# Design review: a nanobody against a molluscan NTF2-related export protein

Target, NTF2-related export protein from Mollusca (possibly a single domain): MPPTEDLAAKIDQASEAGEQFAKLYYETFDKKRHMLNKLYLDSATMVWNGNGVSGLESIQKYLEGLPVTEHRMESLDCQPISDKVSGGQFSIIVKTYGTVKYQNRKAKTFHQNFMLTSQNNVWKVVSDSFRFQD

Starting nanobody, numbered sequentially rather than by an antibody scheme: QLQLVETGGGLVKPGGSLRLSCVVSGFNFRKQVLAWVRQAPGKELEWVSSISVYTGNTYYEDSVKGRFTISTDNAKNTLYLQMSSLKPEDTAVYYCARIEQFFGDYLYWGQGTQVTVSS

Predicted complex (target, then binder):
Amino acid sequence: MPPTEDLAAKIDQASEAGEQFAKLYYETFDKKRHMLNKLYLDSATMVWNGNGVSGLESIQKYLEGLPVTEHRMESLDCQPISDKVSGGQFSIIVKTYGTVKYQNRKAKTFHQNFMLTSQNNVWKVVSDSFRFQD
Amino acid sequence: QLQLVETGGGLVKPGGSLRLSCVVSGFNFRKQVLAWVRQAPGKELEWVSSISVYTGNTYYEDSVKGRFTISTDNAKNTLYLQMSSLKPEDTAVYYCARIEQFFGDYLYWGQGTQVTVSS
Repeated sequence: MPPTEDLAAKIDQASEAGEQFAKLYYETFDKKRHMLNKLYLDSATMVWNGNGVSGLESIQKYLEGLPVTEHRMESLDCQPISDKVSGGQFSIIVKTYGTVKYQNRKAKTFHQNFMLTSQNNVWKVVSDSFRFQD
Repeated sequence: QLQLVETGGGLVKPGGSLRLSCVVSGFNFRKQVLAWVRQAPGKELEWVSSISVYTGNTYYEDSVKGRFTISTDNAKNTLYLQMSSLKPEDTAVYYCARIEQFFGDYLYWGQGTQVTVSS
């Protein structure tokens, strides 16, 4: 049985990692998009505004095809995923809310959900779900 | 400025033990992911072990599991690698390194310390 103090520590760790990840992710997206694929597992999946994309090569191609962006993250929630669900790997959910401005277009509100997992103390995106907010 | 200084290498017989140390300065030690990597003569760098100083989580390359232990002394900003049951194939220059925790790149490493395991 996992102890209660272990859960509290995992909540703190999830919050710290998630905050650092989100800041890095959107900076990389906007300024160094060619490096963005390095944040994903080879087997990662993405749903971008209802469009499913599977595997690192397809995700990279999809994201590099999007126009130049300026993201502004306005809020963030992070939580650990139960070890029972994750198969024993330390995994977290990161939810972001904010706006994105595409070149020559008005800013749009978005929300995005990431599942991250830690492999050898390096965090990688397992799944990614992005949606414009109507 | 970042500094990583390794010590503790030496010559040891097979089956012996060594403890490597790495003193870290120039950034927030407690938020780092740190690693030991090694390079044998004529070979590429090989990741050995890593620790998240913040979480305490440790990971090991398969060939060193059960023989090597990574740890930290947070008060001294020091990373350790306790090596036991040493084998000739462990002969290498050992470096401590900072790992960027999302890209996985080795961002900085020290000068290295030589470990030689031979009869």

All structures and binding effects described here came from computation, not measurement.

## Variant 1

Binder Val33 was changed to Leu, Tyr59 to Ser and Gln101 to Ser. In the starting design, the initial template, Val33 (CDR1) rested on target Asn121, and Tyr59 (CDR2) on Asn120 and Asn121. Gln101 (CDR3) hydrogen-bonded to target Gln20 and lay against Trp123, pairing backbones with it.

With these edits, predicted binding was greatly reduced. No reliable pose emerged, and no single edit could be blamed.

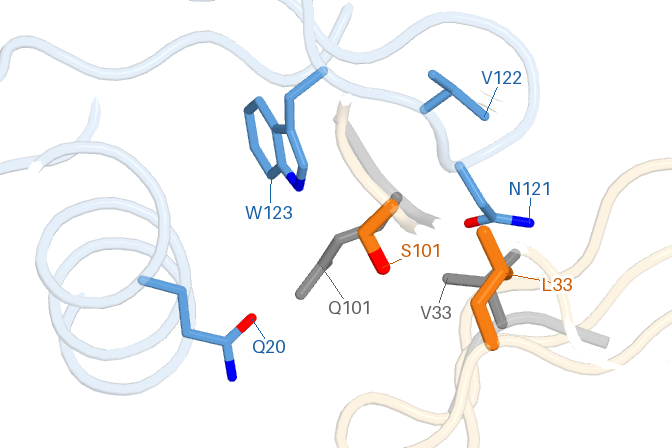
Gln101 to Ser and Val33 to Leu (old side chains gray, new orange) beside target Gln20, Asn121 and Trp123 (blue). Dashes in these pictures mark polar contacts in a single prediction; the text counts only contacts that most of the models share.

## Variant 2

Binder Val33, against target Asn121, was changed to Gln, and Gln101, bonded to target Gln20 and Trp123, to Leu.

Modeling suggested far looser binding than the template's and left the pose uncertain. A nonpolar contact had become polar and a polar one nonpolar; either might have been a mismatch.

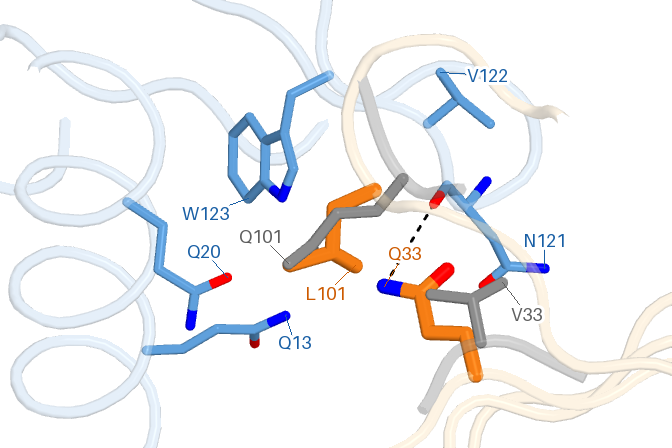
Gln101 to Leu and Val33 to Gln near target Gln20, Asn121 and Trp123.

## Variant 3

The binder edits were Asn57 to Thr, Gln101 to Ile and Phe103 to Ser. Asn57 (CDR2) had a backbone hydrogen bond with target Asn121, Gln101 engaged target Gln20 and Trp123, and Phe103 (CDR3) covered the target's helical Leu24, Met35, Lys38 and Leu39.

The predicted interface was far worse than the template's, with no dependable pose. Stripping a ring from a largely hydrophobic patch was a plausible cost, though it was not tested alone.

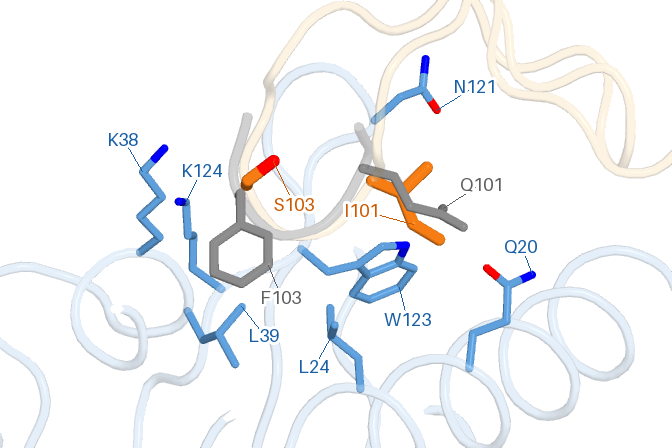
Phe103 to Ser and Gln101 to Ile near target Gln20, Leu24, Leu39 and Trp123.

## Variant 4

Binder Val33, on target Asn121, was changed to Thr, and Ile99 (CDR3), which grazed target Val122, to Phe.

With both applied, expected binding fell sharply, and the nanobody could not be placed reliably. Added polarity at 33 or bulk at 99 may have been responsible.

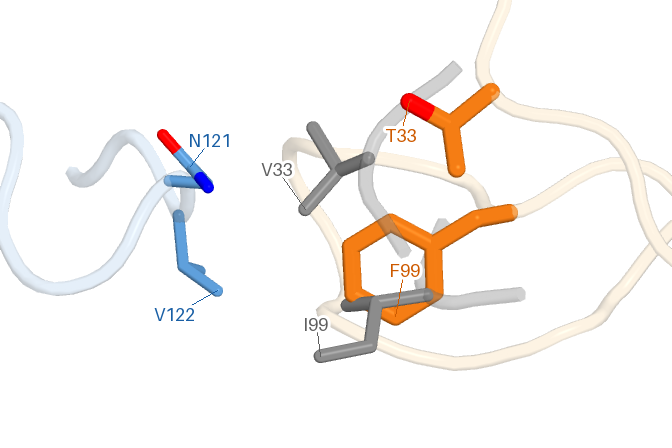
Ile99 to Phe and Val33 to Thr beside target Asn121 and Val122.

## Variant 5

Binder Ser50 (CDR2), hydrogen-bonded to target Asn121, was changed to Pro, and Gln101, the partner of target Gln20 and Trp123, to Tyr.

The model indicated much weaker binding than the template's, without a settled pose. Proline lacks serine's hydroxyl and tyrosine needs more room than glutamine, so either could have disrupted bonding.

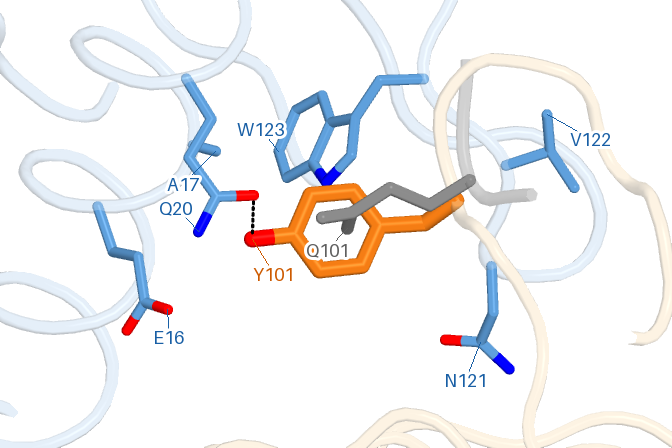
Gln101 to Tyr among target Glu16, Ala17, Gln20 and Trp123.

## Variant 6

Binder Asn57 was changed to Ile. Its only contact had been the backbone hydrogen bond with target Asn121.

The computed interface was far better, and this variant became the template. Ile57 kept that bond and reached target Phe90, a loop residue whose ring probably suited a hydrocarbon better than an amide. Nearby, binder Ser52 gained a hydrogen bond to target Gln13, while Tyr54 and Thr55 met target Asp12 and Ala9, respectively. Binder Gln101 lost its bond to target Gln20.

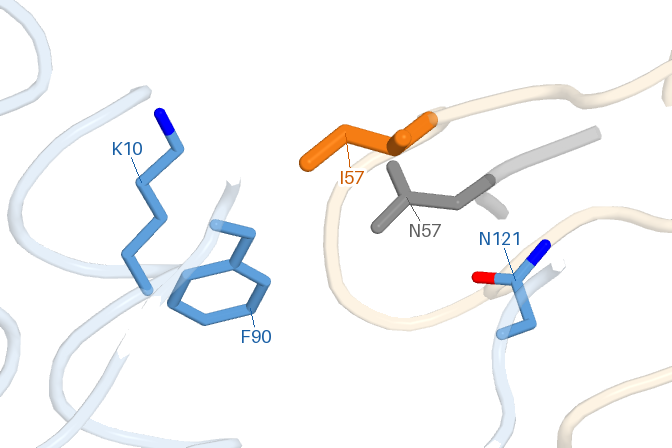
Asn57 to Ile beside target Lys10, Phe90 and Asn121.

## Variant 7

Binder Ser52 (CDR2), now hydrogen-bonded to target Gln13, was changed to Asn.

With this edit, predicted binding was reduced. Asn52 only brushed target Gln13 and Asn121, and binder Thr55 left target Lys10, although Gln101 regained its bond to target Gln20. The longer amide apparently could not reproduce the small hydroxyl's geometry.

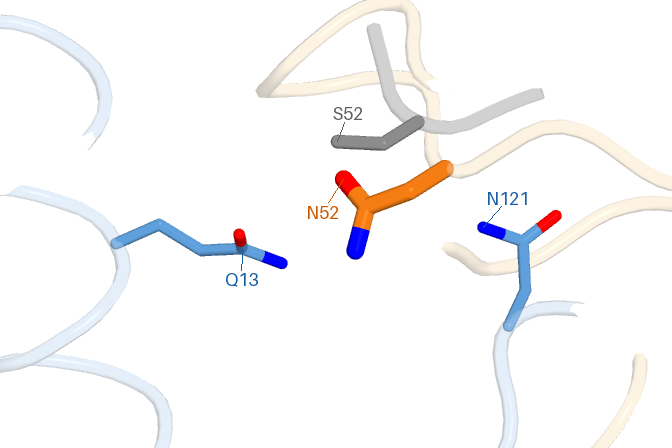
Ser52 to Asn beside target Gln13 and Asn121.

## Variant 8

The binder edits were Ile51 to Pro, Tyr59 to Leu and Gln101 to Met. Ile51 (CDR2) had grazed target Asn121. Tyr59 lay on target Asn120 and Asn121 and bonded to the Ser118 backbone, while Gln101 held target Trp123 through backbone pairing and a further hydrogen bond.

The modeled complex suggested looser binding than the template's. Pro51 gained a backbone bond with target Asn121, Leu59 retained only target Asn120, and Met101 kept the backbone pairing and touched target Ala17. Binder Val53 gained contacts, but Ser50 and Ser52 lost their hydrogen bonds, hinting at an unfavorable CDR2 rearrangement.

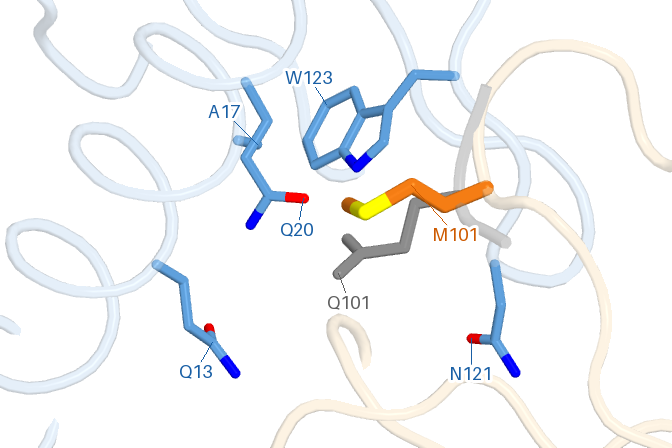
Gln101 to Met near target Ala17, Gln20 and Trp123.

## Variant 9

Binder Gly104 (CDR3), in marginal contact with target Val122, was changed to Ala.

The predicted interface was far poorer than the template's. Ala104 settled against Val122, but binder Phe102 lost a backbone hydrogen bond with target Lys124. The loop probably depended on glycine's small size or backbone freedom.

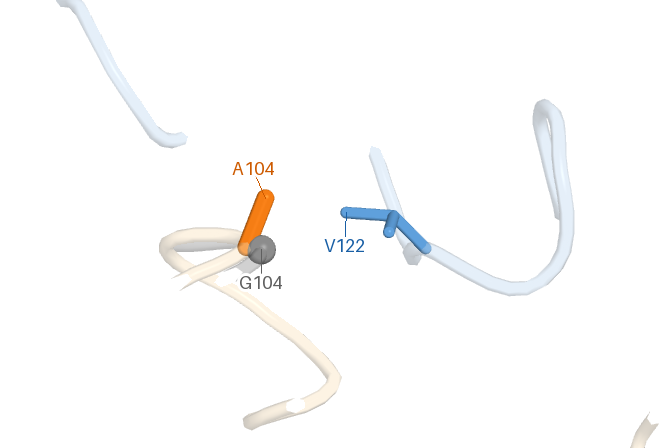
Gly104 to Ala beside target Val122.

## Variant 10

The binder edits were Tyr54 to Val, Tyr59 to Gln and Phe102 to Ile. Tyr54 (CDR2) had touched target Asp12 and Gln13, and Tyr59 target Ser118, Asn120 and Asn121. Phe102 (CDR3) nestled among target Ala17, Gln20, Phe21, Leu24 and Trp123.

With these applied, expected binding dropped steeply, and no trustworthy pose remained. Isoleucine may have underfilled the site between helix and strand, but the loss of both tyrosines could also have mattered.

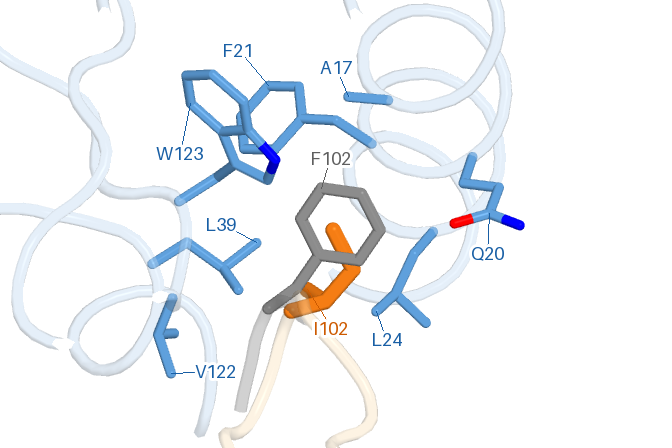
Phe102 to Ile among target Ala17, Phe21, Leu24 and Trp123.

## Variant 11

The binder edits were Tyr54 to Leu, Glu100 to Arg and Phe103 to Met. Tyr54 had rested on target Asp12 and Gln13, Glu100 (CDR3) skimmed target Leu24, and Phe103 covered target Leu24, Met35, Lys38 and Leu39.

Modeling pointed to weaker binding than the template's. Leu54 shifted to target Glu16, Arg100 found no lasting partner, and Met103 kept only target Lys38 and Leu39. Thinner hydrophobic coverage may have contributed, as may the lost bond from binder Ser52 to target Gln13.

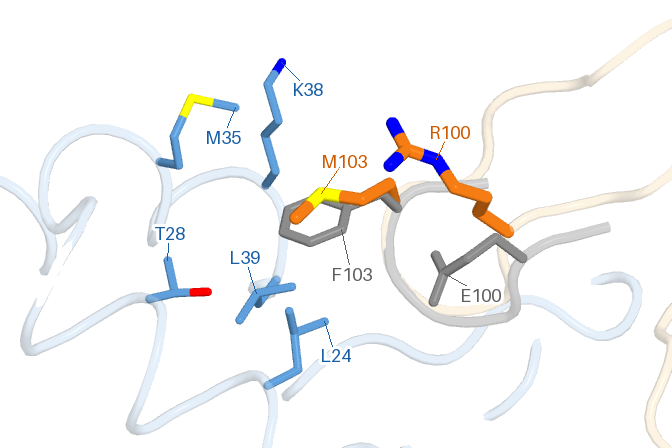
Phe103 to Met and Glu100 to Arg near target Leu24, Met35, Lys38 and Leu39.

## Variant 12

Binder Gln101, hydrogen-bonded to target Trp123, was changed to Glu.

The computed interface was worse than the template's. Glu101 kept those bonds and pressed against Trp123, yet binder Ser52 lost its bond to target Gln13, and Thr55 left target Ala9 and Lys10. Because glutamate and glutamine are nearly alike in shape, the charge or the missing amide donor was the likely cause.

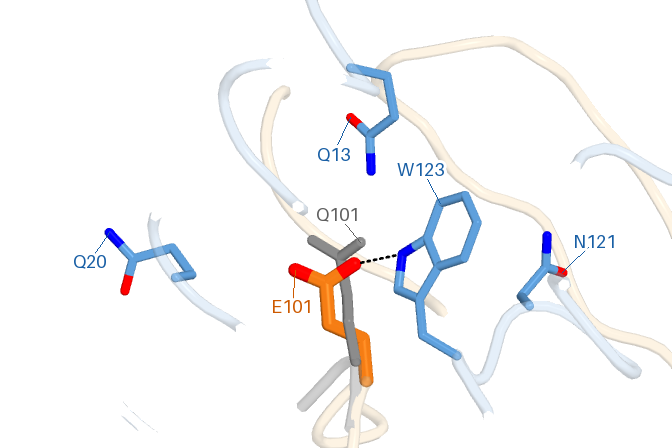
Gln101 to Glu near target Gln13, Gln20 and Trp123.

## Variant 13

Binder Lys31 (CDR1), salt-bridged to target Glu16, was changed to His, and Gln101, bonded to target Trp123, to Leu.

With both edits, predicted binding was much reduced. His31 replaced the salt bridge with a hydrogen bond, Leu101 kept only the backbone pairing, and CDR2 lost contacts with target Ala9 and Gln13. Weaker charge pairing and the absent amide could each have contributed.

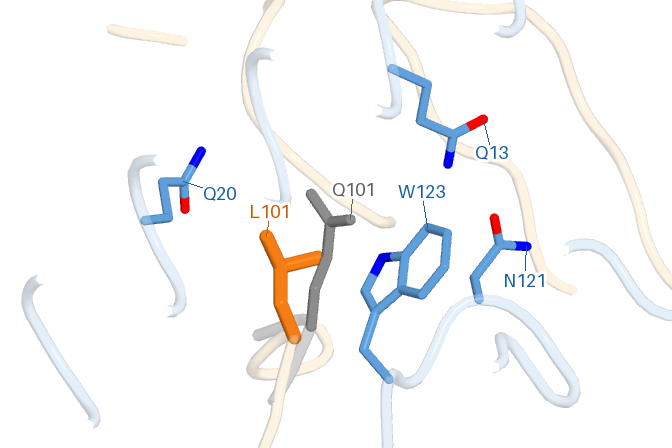
Gln101 to Leu near target Gln13, Gln20 and Trp123.

## Variant 14

Binder Asn28 (CDR1), which had no persistent target contact, was changed to Pro.

The modeled complex suggested essentially unchanged binding, and the template was retained. Pro28 also stayed clear of the target, which probably explained the tolerance.

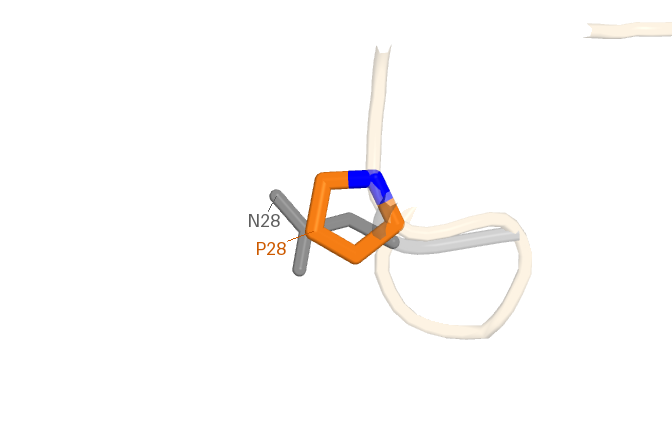
Asn28 to Pro, with no target residue near enough to draw.

## Variant 15

The binder edits were Tyr54 to Met, Thr55 to Val and Glu100 to Asp. Tyr54 had touched target Asp12 and Gln13, Thr55 (CDR2) lay on target Ala9 and Lys10, and Glu100 grazed target Leu24.

The predicted interface was better, and all three edits joined Ile57 in the template. Met54 extended its reach to target Glu16, Val55 added target Gln13 and Phe90, and Asp100 only brushed target Val122. Binder Arg30 gained a salt bridge with target Asp12, and Gln101 bonded to target Gln20 again, while some contacts with target Asn120 and Lys124 lapsed. A flexible methionine and a methyl in place of threonine's hydroxyl may have fitted the helix more closely, though no edit was isolated.

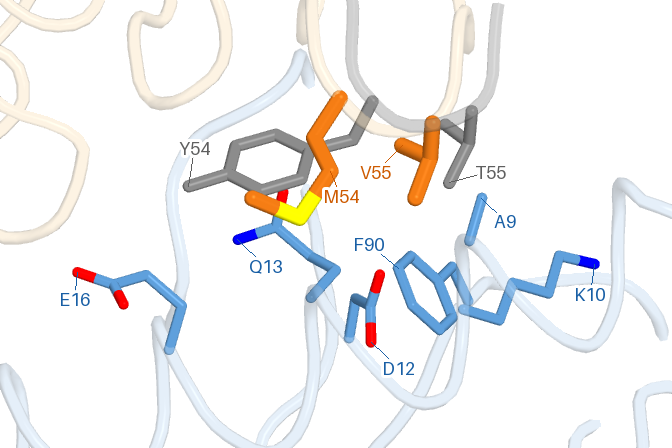
Thr55 to Val and Tyr54 to Met beside target Ala9, Asp12, Gln13 and Phe90.

## Variant 16

The binder edits were Ile57 to Phe, Tyr59 to Phe and Phe102 to Lys. Ile57 had contacted target Phe90 and Asn121, Tyr59 lay on target Asn120 and Asn121, and Phe102 filled the site around target Phe21, Leu24 and Trp123.

With these applied, expected binding fell far below the template's, and the pose was unresolved. Burying a charge at 102 was the most plausible cause, although the other edits could not be excluded.

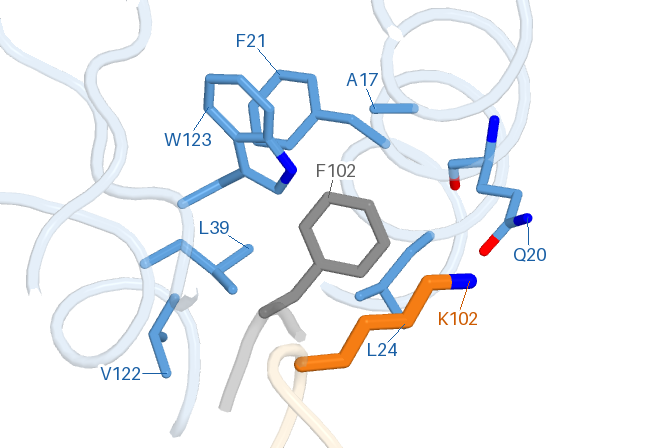
Phe102 to Lys, laid onto the template's pose, among target Phe21, Leu24 and Trp123.

## Variant 17

Binder Gly56 (CDR2) was changed to Ser and Tyr106 (CDR3) to Ile. Neither had touched the target consistently.

Modeling suggested tighter binding, and both edits entered the template. The new residues made no sustained contact either. Around target Asn121, binder Ser52 gained a hydrogen bond, while Ile51 lost a backbone bond and Tyr59 its packing. These shifts did not clearly explain the gain.

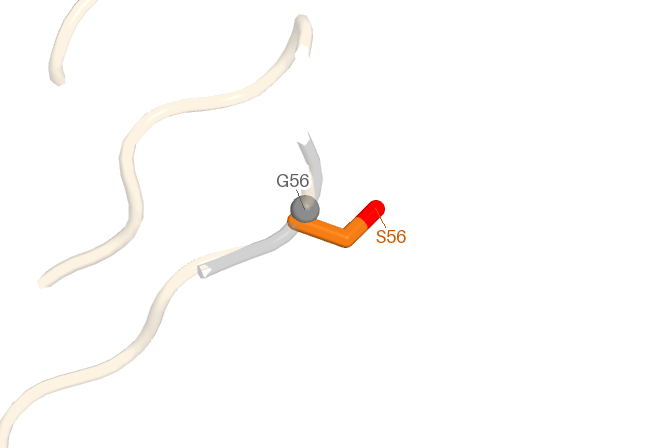
Gly56 to Ser, with no target residue near enough to draw.

## The resulting design

Variant 17 was the best overall, with a confidently modeled interface and far better predicted binding than the start. It carried Tyr54 to Met, Thr55 to Val, Gly56 to Ser, Asn57 to Ile, Glu100 to Asp and Tyr106 to Ile.

Final sequence: QLQLVETGGGLVKPGGSLRLSCVVSGFNFRKQVLAWVRQAPGKELEWVSSISVMVSITYYEDSVKGRFTISTDNAKNTLYLQMSSLKPEDTAVYYCARIDQFFGDILYWGQGTQVTVSS

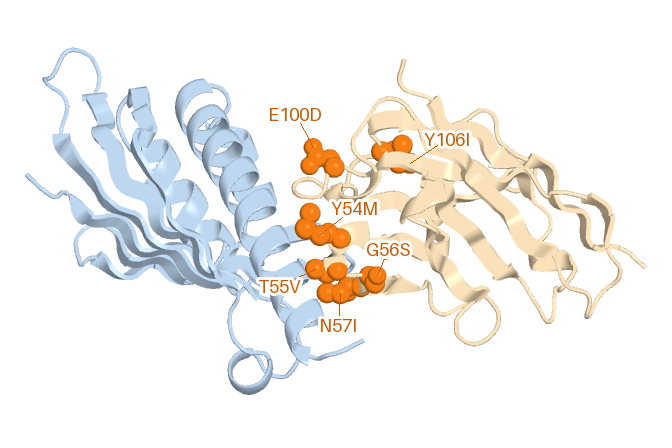
The final complex, with the target pale blue, the binder pale orange and the edited side chains as orange spheres.

## What the predictions favored

In binder CDR3, the predictions favored a neutral amide at 101, facing target Gln20 and Trp123, and glycine at 104. Phe102 filled the site around target Phe21 and Trp123, and Phe103 covered target Leu24, Lys38 and Leu39. Replacing either ring fared worse, though always alongside other edits.

In CDR2, the clearest gain came from aliphatic Ile57 against target Phe90. Nonpolar Met54 and Val55 appeared to suit the target helix around Gln13, while the small hydroxyls of Ser50 and Ser52 suited target Asn121, and Tyr59 covered target Asn120. In CDR1, positive Arg30 and Lys31 complemented target Asp12 and Glu16.

Single edits argued against Asn at binder position 52, Glu at 101 and Ala at 104. Combined edits cautioned, less firmly, against replacing Val33 or Tyr59, putting proline at 50 or 51, making 101 hydrophobic, or placing a charge at 102.